The target is a DUF4351 domain-containing protein from Thiotrichaceae.

Target sequence: MILSPVYEKSRNQAMLQGHIEERYSVVENLLKLRFGIDEALSQLIEPLVQMPREESLQLLMQCSREELLAQFEQT

Starting antibody Fv, numbered sequentially along each chain: VH: EVQLVESGGGLVQPGGSLRLSCAASGFNVRYFKIHWVRQAPGKGLEWLGEIFAYNGRTDYADSVKGRFTISADTSKNTAYLQMNSLRAEDTAVYYCARFIVTRQMLALAYWGQGTLVTVSS VL: DIQMTQSPSSLSASVGDRVTITCRASQDISRYLAWYQQKPGKAPKLLIYSASTLQSGVPSRFSGSGSGTDFTLTISSLQPEDFATYYCQQLYSLPFTFGQGTKVEIK

Structure prediction before any mutation:
Amino acid sequence: MILSPVYEKSRNQAMLQGHIEERYSVVENLLKLRFGIDEALSQLIEPLVQMPREESLQLLMQCSREELLAQFEQT
Amino acid sequence: EVQLVESGGGLVQPGGSLRLSCAASGFNVRYFKIHWVRQAPGKGLEWLGEIFAYNGRTDYADSVKGRFTISADTSKNTAYLQMNSLRAEDTAVYYCARFIVTRQMLALAYWGQGTLVTVSS
Amino acid sequence: DIQMTQSPSSLSASVGDRVTITCRASQDISRYLAWYQQKPGKAPKLLIYSASTLQSGVPSRFSGSGSGTDFTLTISSLQPEDFATYYCQQLYSLPFTFGQGTKVEIK
């Protein structure tokens, strides 16, 4: 079954909006639980929310505080 | 301080090509979506497309799909707009902007100052 | 695509006037609407996001309201620096379309 362009756009819309508010809360809570959140870690919430869910969860669960900060270091 | 600076605008003939740059500072372009928006002289704003450099995903407005390509070089912290098969109606000031996502915000909060592209026959 | 229609296309007003600009979406966009101000030769500046929330540093005379399809930007007491063009943008679905703009001119 091939989805129409309109259906695909509508599906993307719903996923984006529903996930952003929930994703922000999940990321913030995981940072708090693992490390206690501070200014440096709070700046990572936005980029973590914008990446694929599975990858952000792997980073949040497997990285140390310092590894996580290094991952987002500006080049 | 978050900054975006467009460059690469100029005069080009119809059918020609031009590559615009969006140099970012104060954030890592890999982890934030960059959008391109243009404005023809005396006209309104037109959204052109976006890139998420982390995974390379792009999306385009129908008006430029197939002719324009958005890319990024994370080692230079820069996004690009490659414009091919240019037409007179592509004459505009081209802006890049950073898409902001917070618990309550979806918006283009940071904009470059724009670069002028003139396509003249 | 979601079409965004602003009204009016232009208006003339005096300093101190209350100014109202409307923006209508062709479908329900919830609260995912932003308002921008643009002065000649300058990039757009974010004024309001999520339909009604004021961006940091924006004067309190600006306010936004609406949800669904109908949205309003209000300037309660127009100042000389408010003569500009105003755009709405929906951020509900790609492509993230703008309204055609409303030019606010000095009377």

All structures and binding outcomes here are computed predictions, with no experiment behind them.

## Step 1: light L91W

Light L91, in CDR-L3, only grazes target Q17. Variant L91W is predicted to behave as a compromised binder relative to the starting design, which remains the working design. The model cannot place it reliably on the target; tryptophan may be too bulky here.

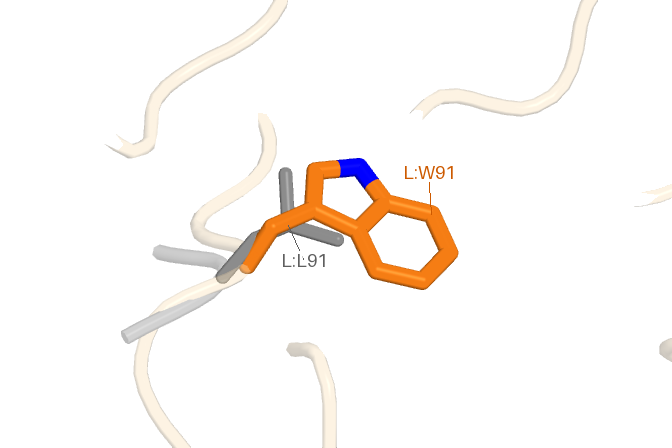
Light L91W, with the old side chain gray and the new one orange; target residues, blue in the close-ups, are too distant to appear here. Only one of the repeated predictions is pictured each time, with dashes for its possible hydrogen bonds; the description keeps to bonds found in a majority of the models.

## Step 2: heavy R103H/L106W

In CDR-H3, heavy R103 lies against target Y24 and forms a salt bridge with E28, while heavy L106 touches target I20. We'd expect this variant to bind more weakly than the working design. Its pose is uncertain. Histidine is shorter than arginine and mostly neutral, so it probably cannot sustain the bridge, though the mutations are not separated.

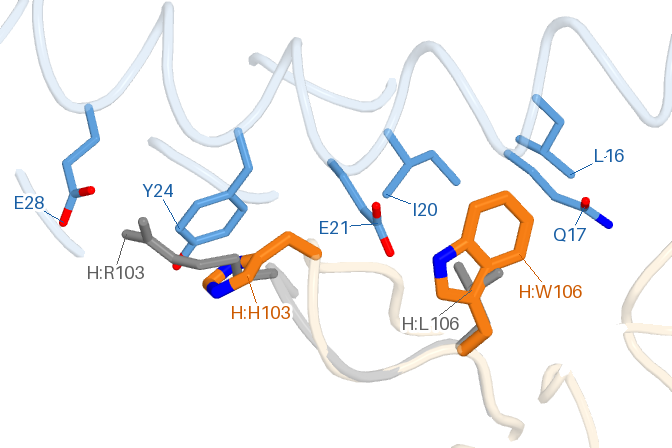
Heavy R103H/L106W laid onto the earlier pose, with target I20, Y24 and E28.

## Step 3: heavy F32L/Y54F, light Y32N

Heavy F32 rests on target E46 and P47. Heavy Y54 covers target M51 and P52 and hydrogen-bonds to E55. Light Y32 touches target Q17 and hydrogen-bonds to E21. The variant is a weaker predicted binder than the working design. No dependable pose emerges, and the lost rings or hydroxyls could each be responsible.

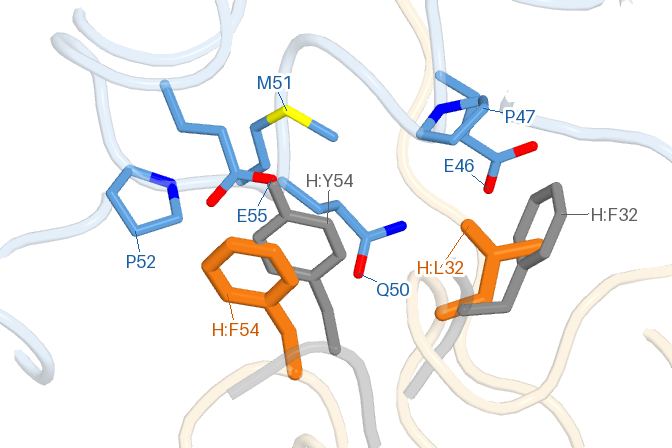
Heavy F32L/Y54F with target E46, P47, M51, P52 and E55.

## Step 4: heavy F32Y

This mutation adds a hydroxyl to the CDR-H1 ring beside target E46 and P47. Variant F32Y is modelled as a compromised binder. With no settled pose the cause is unclear, but the site may lack room or a partner for the hydroxyl.

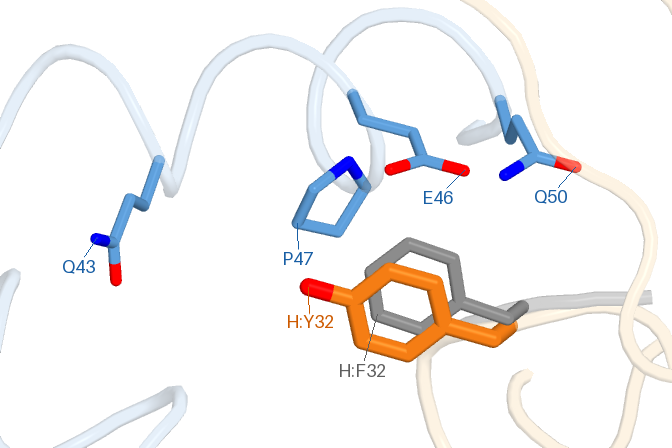
Heavy F32Y with target Q43, E46, P47 and Q50.

## Step 5: heavy F27A/Y54W, light S93R

Heavy F27 hydrogen-bonds to target Q74 through its backbone, heavy Y54 meets target M51, P52 and E55, and light S93 hydrogen-bonds to target Q13. We'd expect weaker binding than the working design's. The docking is unresolved. Tryptophan may not reproduce tyrosine's bond to E55, but the other mutations could matter as much.

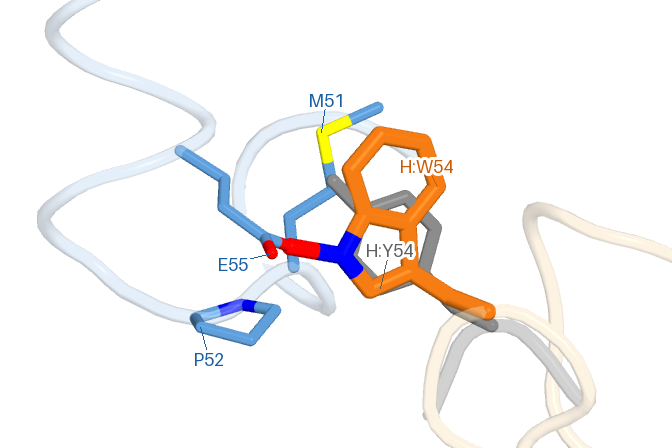
Heavy Y54W with target M51, P52 and E55.

## Step 6: heavy F32M/Y54S, light Y92K

Heavy F32 and Y54 flank the target's E46–E55 stretch, while light Y92 leans on target Q17 and bonds to it through its backbone. This variant is a weaker predicted binder than the working design. It cannot be positioned with confidence, plausibly because every mutation strips an aromatic surface from the interface.

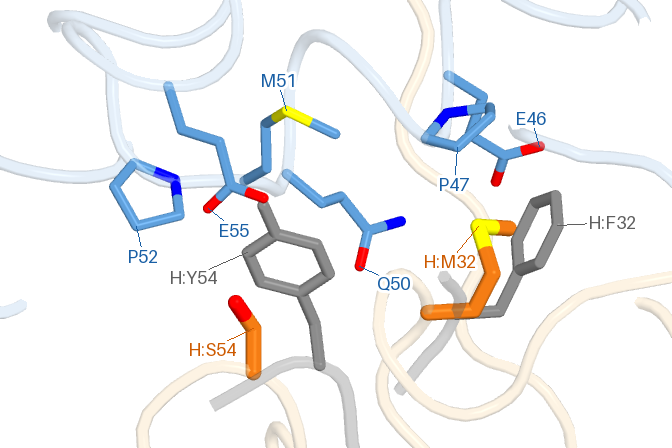
Heavy F32M/Y54S with target E46, P47, M51, P52 and E55.

## Step 7: heavy K33Y/F52Y/L106W

Heavy K33 makes a backbone hydrogen bond to target Q50, heavy F52 contacts target Q50 and M51, and heavy L106 touches target I20. The variant is predicted to behave as an improved binder and becomes the working design.

The pose shifts. Heavy Y33 brushes target R11 and Q50, heavy Y52 keeps Q50 and hydrogen-bonds to the M51 backbone, and heavy W106 stays on I20. Heavy R103 gains target E21, while heavy Y31 loses target M51. The new hydroxyl at 52 may help, but no mutation can take sole credit. Since L106W is tolerated here, R103H looks the likelier culprit in step 2.

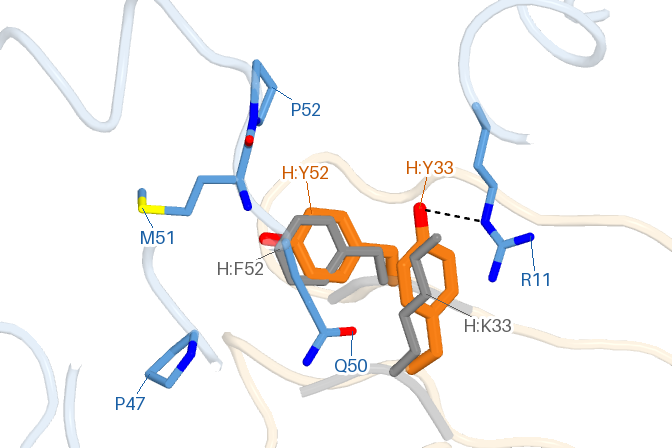
Heavy K33Y/F52Y with target R11, Q50 and M51.

## Step 8: heavy Y33L

Heavy Y33 has only light contact with target R11 and Q50. For Y33L, we'd expect binding to be weaker than the working design's. Leucine still brushes Q50 but no longer reaches R11. Tyrosine's length and polar tip may suit these polar neighbors better, although such faint contacts explain little.

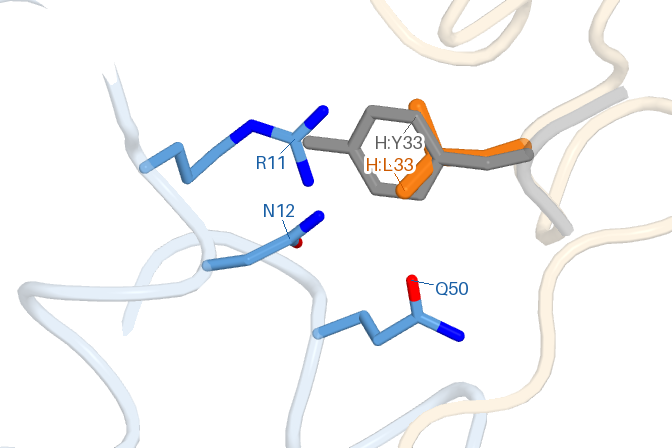
Heavy Y33L with target R11, N12 and Q50.

## Step 9: heavy F27H/R103G

Heavy F27 now just skims target Q74. Heavy R103 lies along target E21 and Y24, hydrogen-bonds to S25 and pairs with E28. The variant is a far weaker predicted binder than the working design. No trustworthy pose is found. Removing a positive side chain from this acidic helix face is the likelier cause, though F27H may contribute.

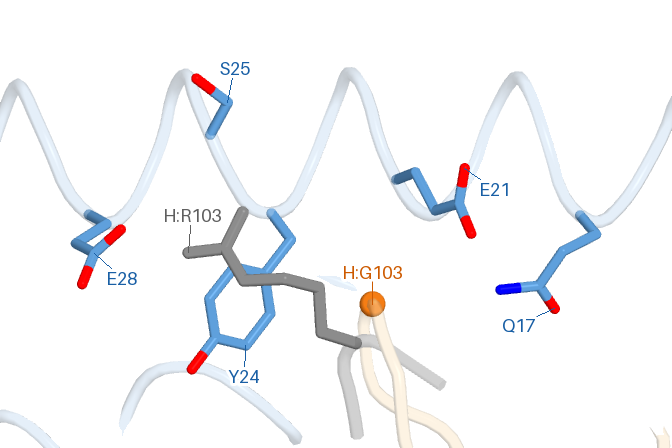
Heavy R103G with target E21, Y24, S25 and E28.

## Step 10: heavy R57Y

Heavy R57, in CDR-H2, presses against target R11, bringing like charges together. Variant R57Y is modelled as an improved binder and is carried forward. The tyrosine settles against target K9, while heavy Y52 loses contact with target Q50. A neutral ring probably relieves the repulsion while still offering a packing surface.

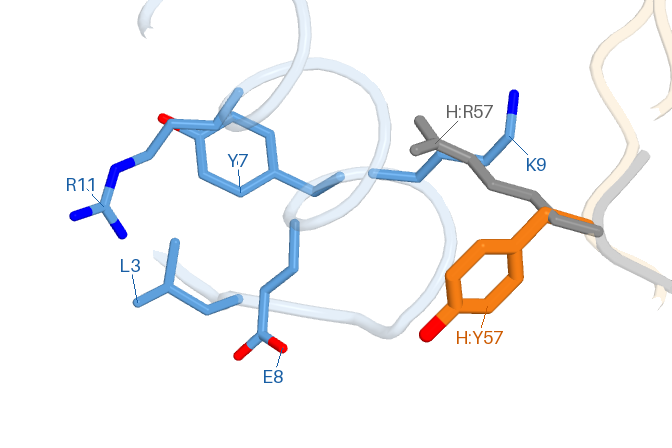
Heavy R57Y with target K9 and R11.

## Step 11: heavy R103K, light Y32R/S93E

Heavy R103 contacts target E21, Y24 and E28. Light Y32 rests on target Q17 and bonds to its backbone, and light S93 grazes the same residue. We'd expect binding to fall below the working design's.

Heavy K103 keeps Y24 but loses E21 and the E28 bridge. Light R32 bonds to the target M15 backbone instead, and light E93 finds no steady partner. Positive charge alone may not replace arginine's reach, although losing the ring on Q17 could also account for the drop.

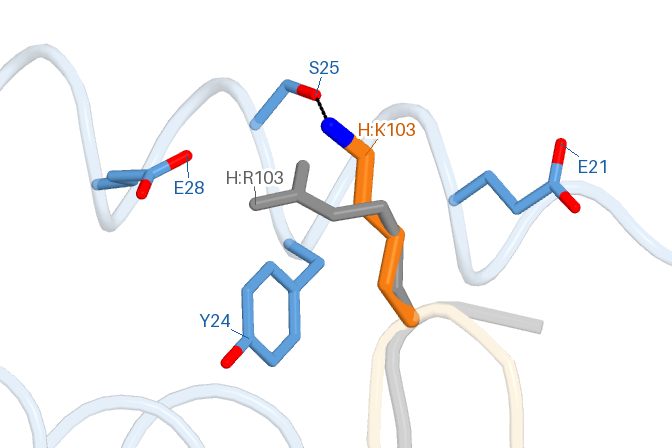
Heavy R103K with target E21, Y24, S25 and E28.

## Step 12: heavy V101I/T102S/W106P

Heavy V101 sits between target I20 and Q50, its backbone bonded to E46. Heavy T102 skims target I20 and Y24, and heavy W106 covers target L16 and Q17. This variant is a weaker predicted binder than the working design.

Heavy I101 keeps valine's contacts and adds target M15, S102 has no stable contact, and P106 retains only L16. Heavy R103 also loses target E21. Proline may shrink the contact surface and reshape CDR-H3, but its effect is not isolated.

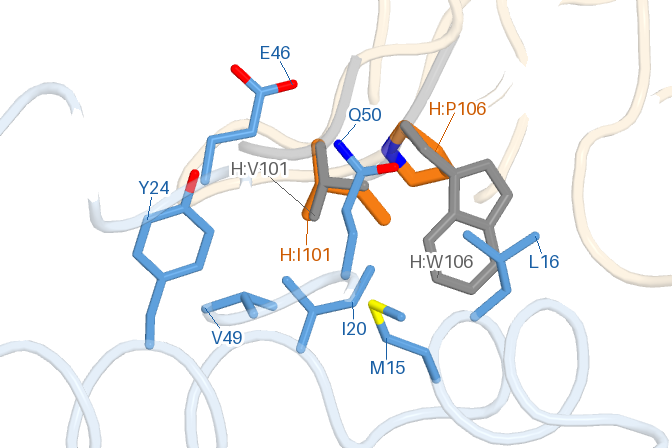
Heavy V101I/W106P with target M15, L16, I20, E46 and Q50.

## Step 13: heavy Y31K, light L91P

Heavy Y31 lies against target Q71 and F72 and hydrogen-bonds to Q71's side chain and backbone. Light L91 now makes a backbone hydrogen bond to target Q17. The variant is predicted to behave as a severely compromised binder. Its placement is unreliable. Lysine gives up the ring beside F72 and proline may distort CDR-L3, so either could be responsible.

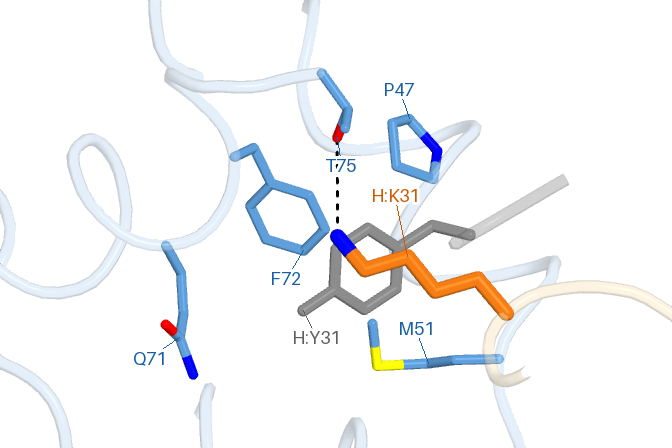
Heavy Y31K with target P47, M51, Q71 and F72.

## Step 14: heavy N55V/V101Q, light L91T

Heavy N55 grazes target P52, heavy V101 meets target I20, E46 and Q50, and light L91 bonds to target Q17. We'd expect weaker binding than the working design's.

Heavy V55 contacts target L3, Y7 and P52. Heavy Q101 bonds to target R11, Y24 and E46 but leaves I20 and Q50, and light T91 loses Q17. The new contacts apparently do not make up for those given up.

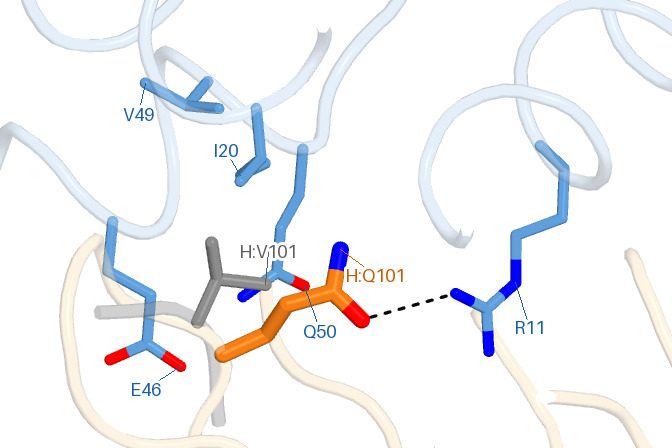
Heavy V101Q with target R11, I20, E46 and Q50.

## Step 15: heavy G26S/F99G

Heavy G26 makes a backbone hydrogen bond to target Q74, and heavy F99 only brushes target E46 and Q50. This variant is a stronger predicted binder and becomes the working design.

Heavy S26 merely grazes Q74, and G99 grazes E46. The gains lie elsewhere: heavy Y57 reaches target N12, heavy V101 reaches V49, and heavy W106 reaches Q13. Heavy Y31 loses packing with target Q71, and heavy R103 with E21. Removing a bulky, little-used ring may let CDR-H3 settle, though G26S may share the credit.

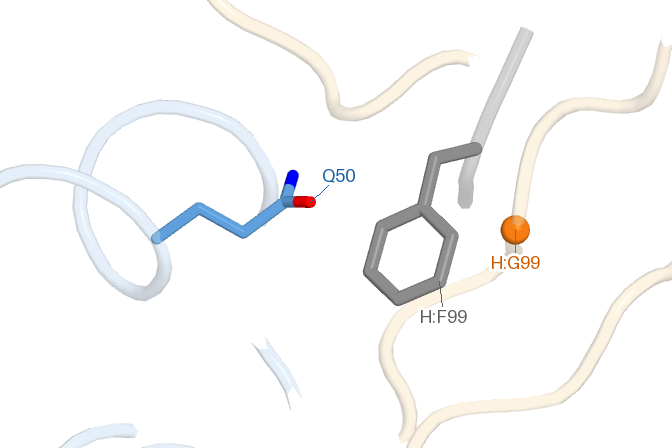
Heavy F99G with target Q50.

## Step 16: heavy Y52D/Y54F, light Y32M

Heavy Y52 touches target Q50 and bonds to the Q50 and M51 backbone. Heavy Y54 covers target M51 and P52 and bonds to E55, and light Y32 rests on target Q17. The variant is modelled as a severely compromised binder and is not kept. No clear pose forms. All these tyrosine hydroxyls disappear together, and aspartate adds negative charge in the region of target E55; any of this could contribute.

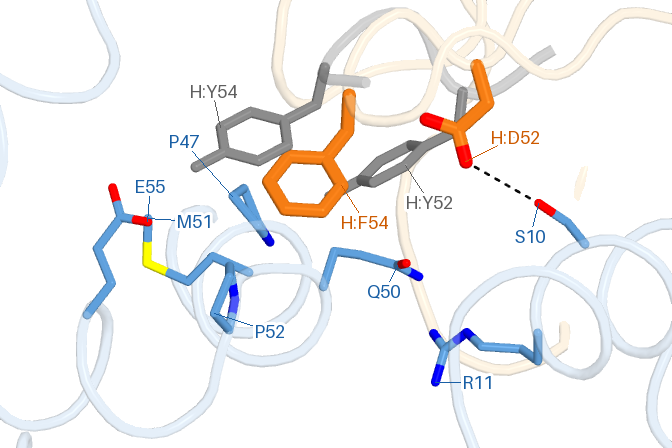
Heavy Y52D/Y54F with target Q50, M51, P52 and E55.

## The resulting design

The best design is that of step 15, carrying heavy G26S/K33Y/F52Y/R57Y/F99G/L106W with the light chain unchanged. Its interface is confidently modelled, and its predicted binding is far stronger than the starting design's.

Final sequence: VH: EVQLVESGGGLVQPGGSLRLSCAASSFNVRYFYIHWVRQAPGKGLEWLGEIYAYNGYTDYADSVKGRFTISADTSKNTAYLQMNSLRAEDTAVYYCARGIVTRQMWALAYWGQGTLVTVSS VL: DIQMTQSPSSLSASVGDRVTITCRASQDISRYLAWYQQKPGKAPKLLIYSASTLQSGVPSRFSGSGSGTDFTLTISSLQPEDFATYYCQQLYSLPFTFGQGTKVEIK

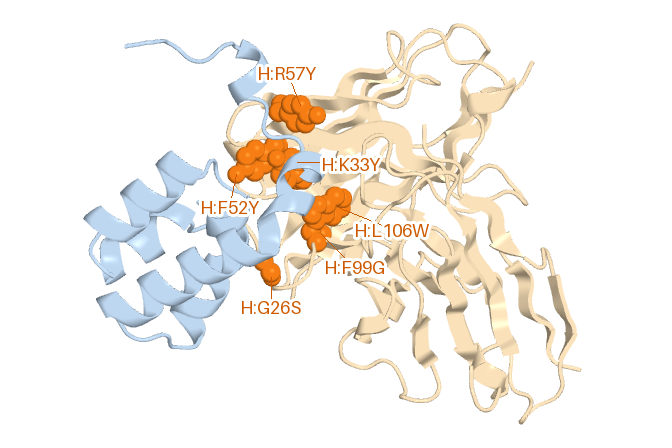
The final complex, target pale blue and binder pale orange, with side chains that differ from the start as orange spheres.

## What this target wants

The predictions favor aromatic side chains along the target's E46–E55 stretch: phenylalanine at heavy 32, and tyrosines at heavy 52 and 54, which combine packing with hydrogen bonds. Heavy Y31 extends this surface to target Q71 and F72. Heavy Y33 and Y57 provide neutral rings near target R11–Q13.

In CDR-H3, the favored design has arginines at heavy 98 and 103, paired with target E46 and E28. A compact valine at heavy 101 fits among target I20, V49 and Q50, with glycine at heavy 99 nearby. Heavy W106 spans target Q13, Q17 and I20, while light Y32 and L91 also hold Q17.

The predictions disfavor positive charge at heavy 57 beside target R11, leucine at heavy 33, tyrosine at heavy 32 and tryptophan at light 91. Every variant replacing heavy Y54 or R103, or light Y32, also has weaker predicted binding, though always with other mutations present, so keeping these residues is a more tentative preference.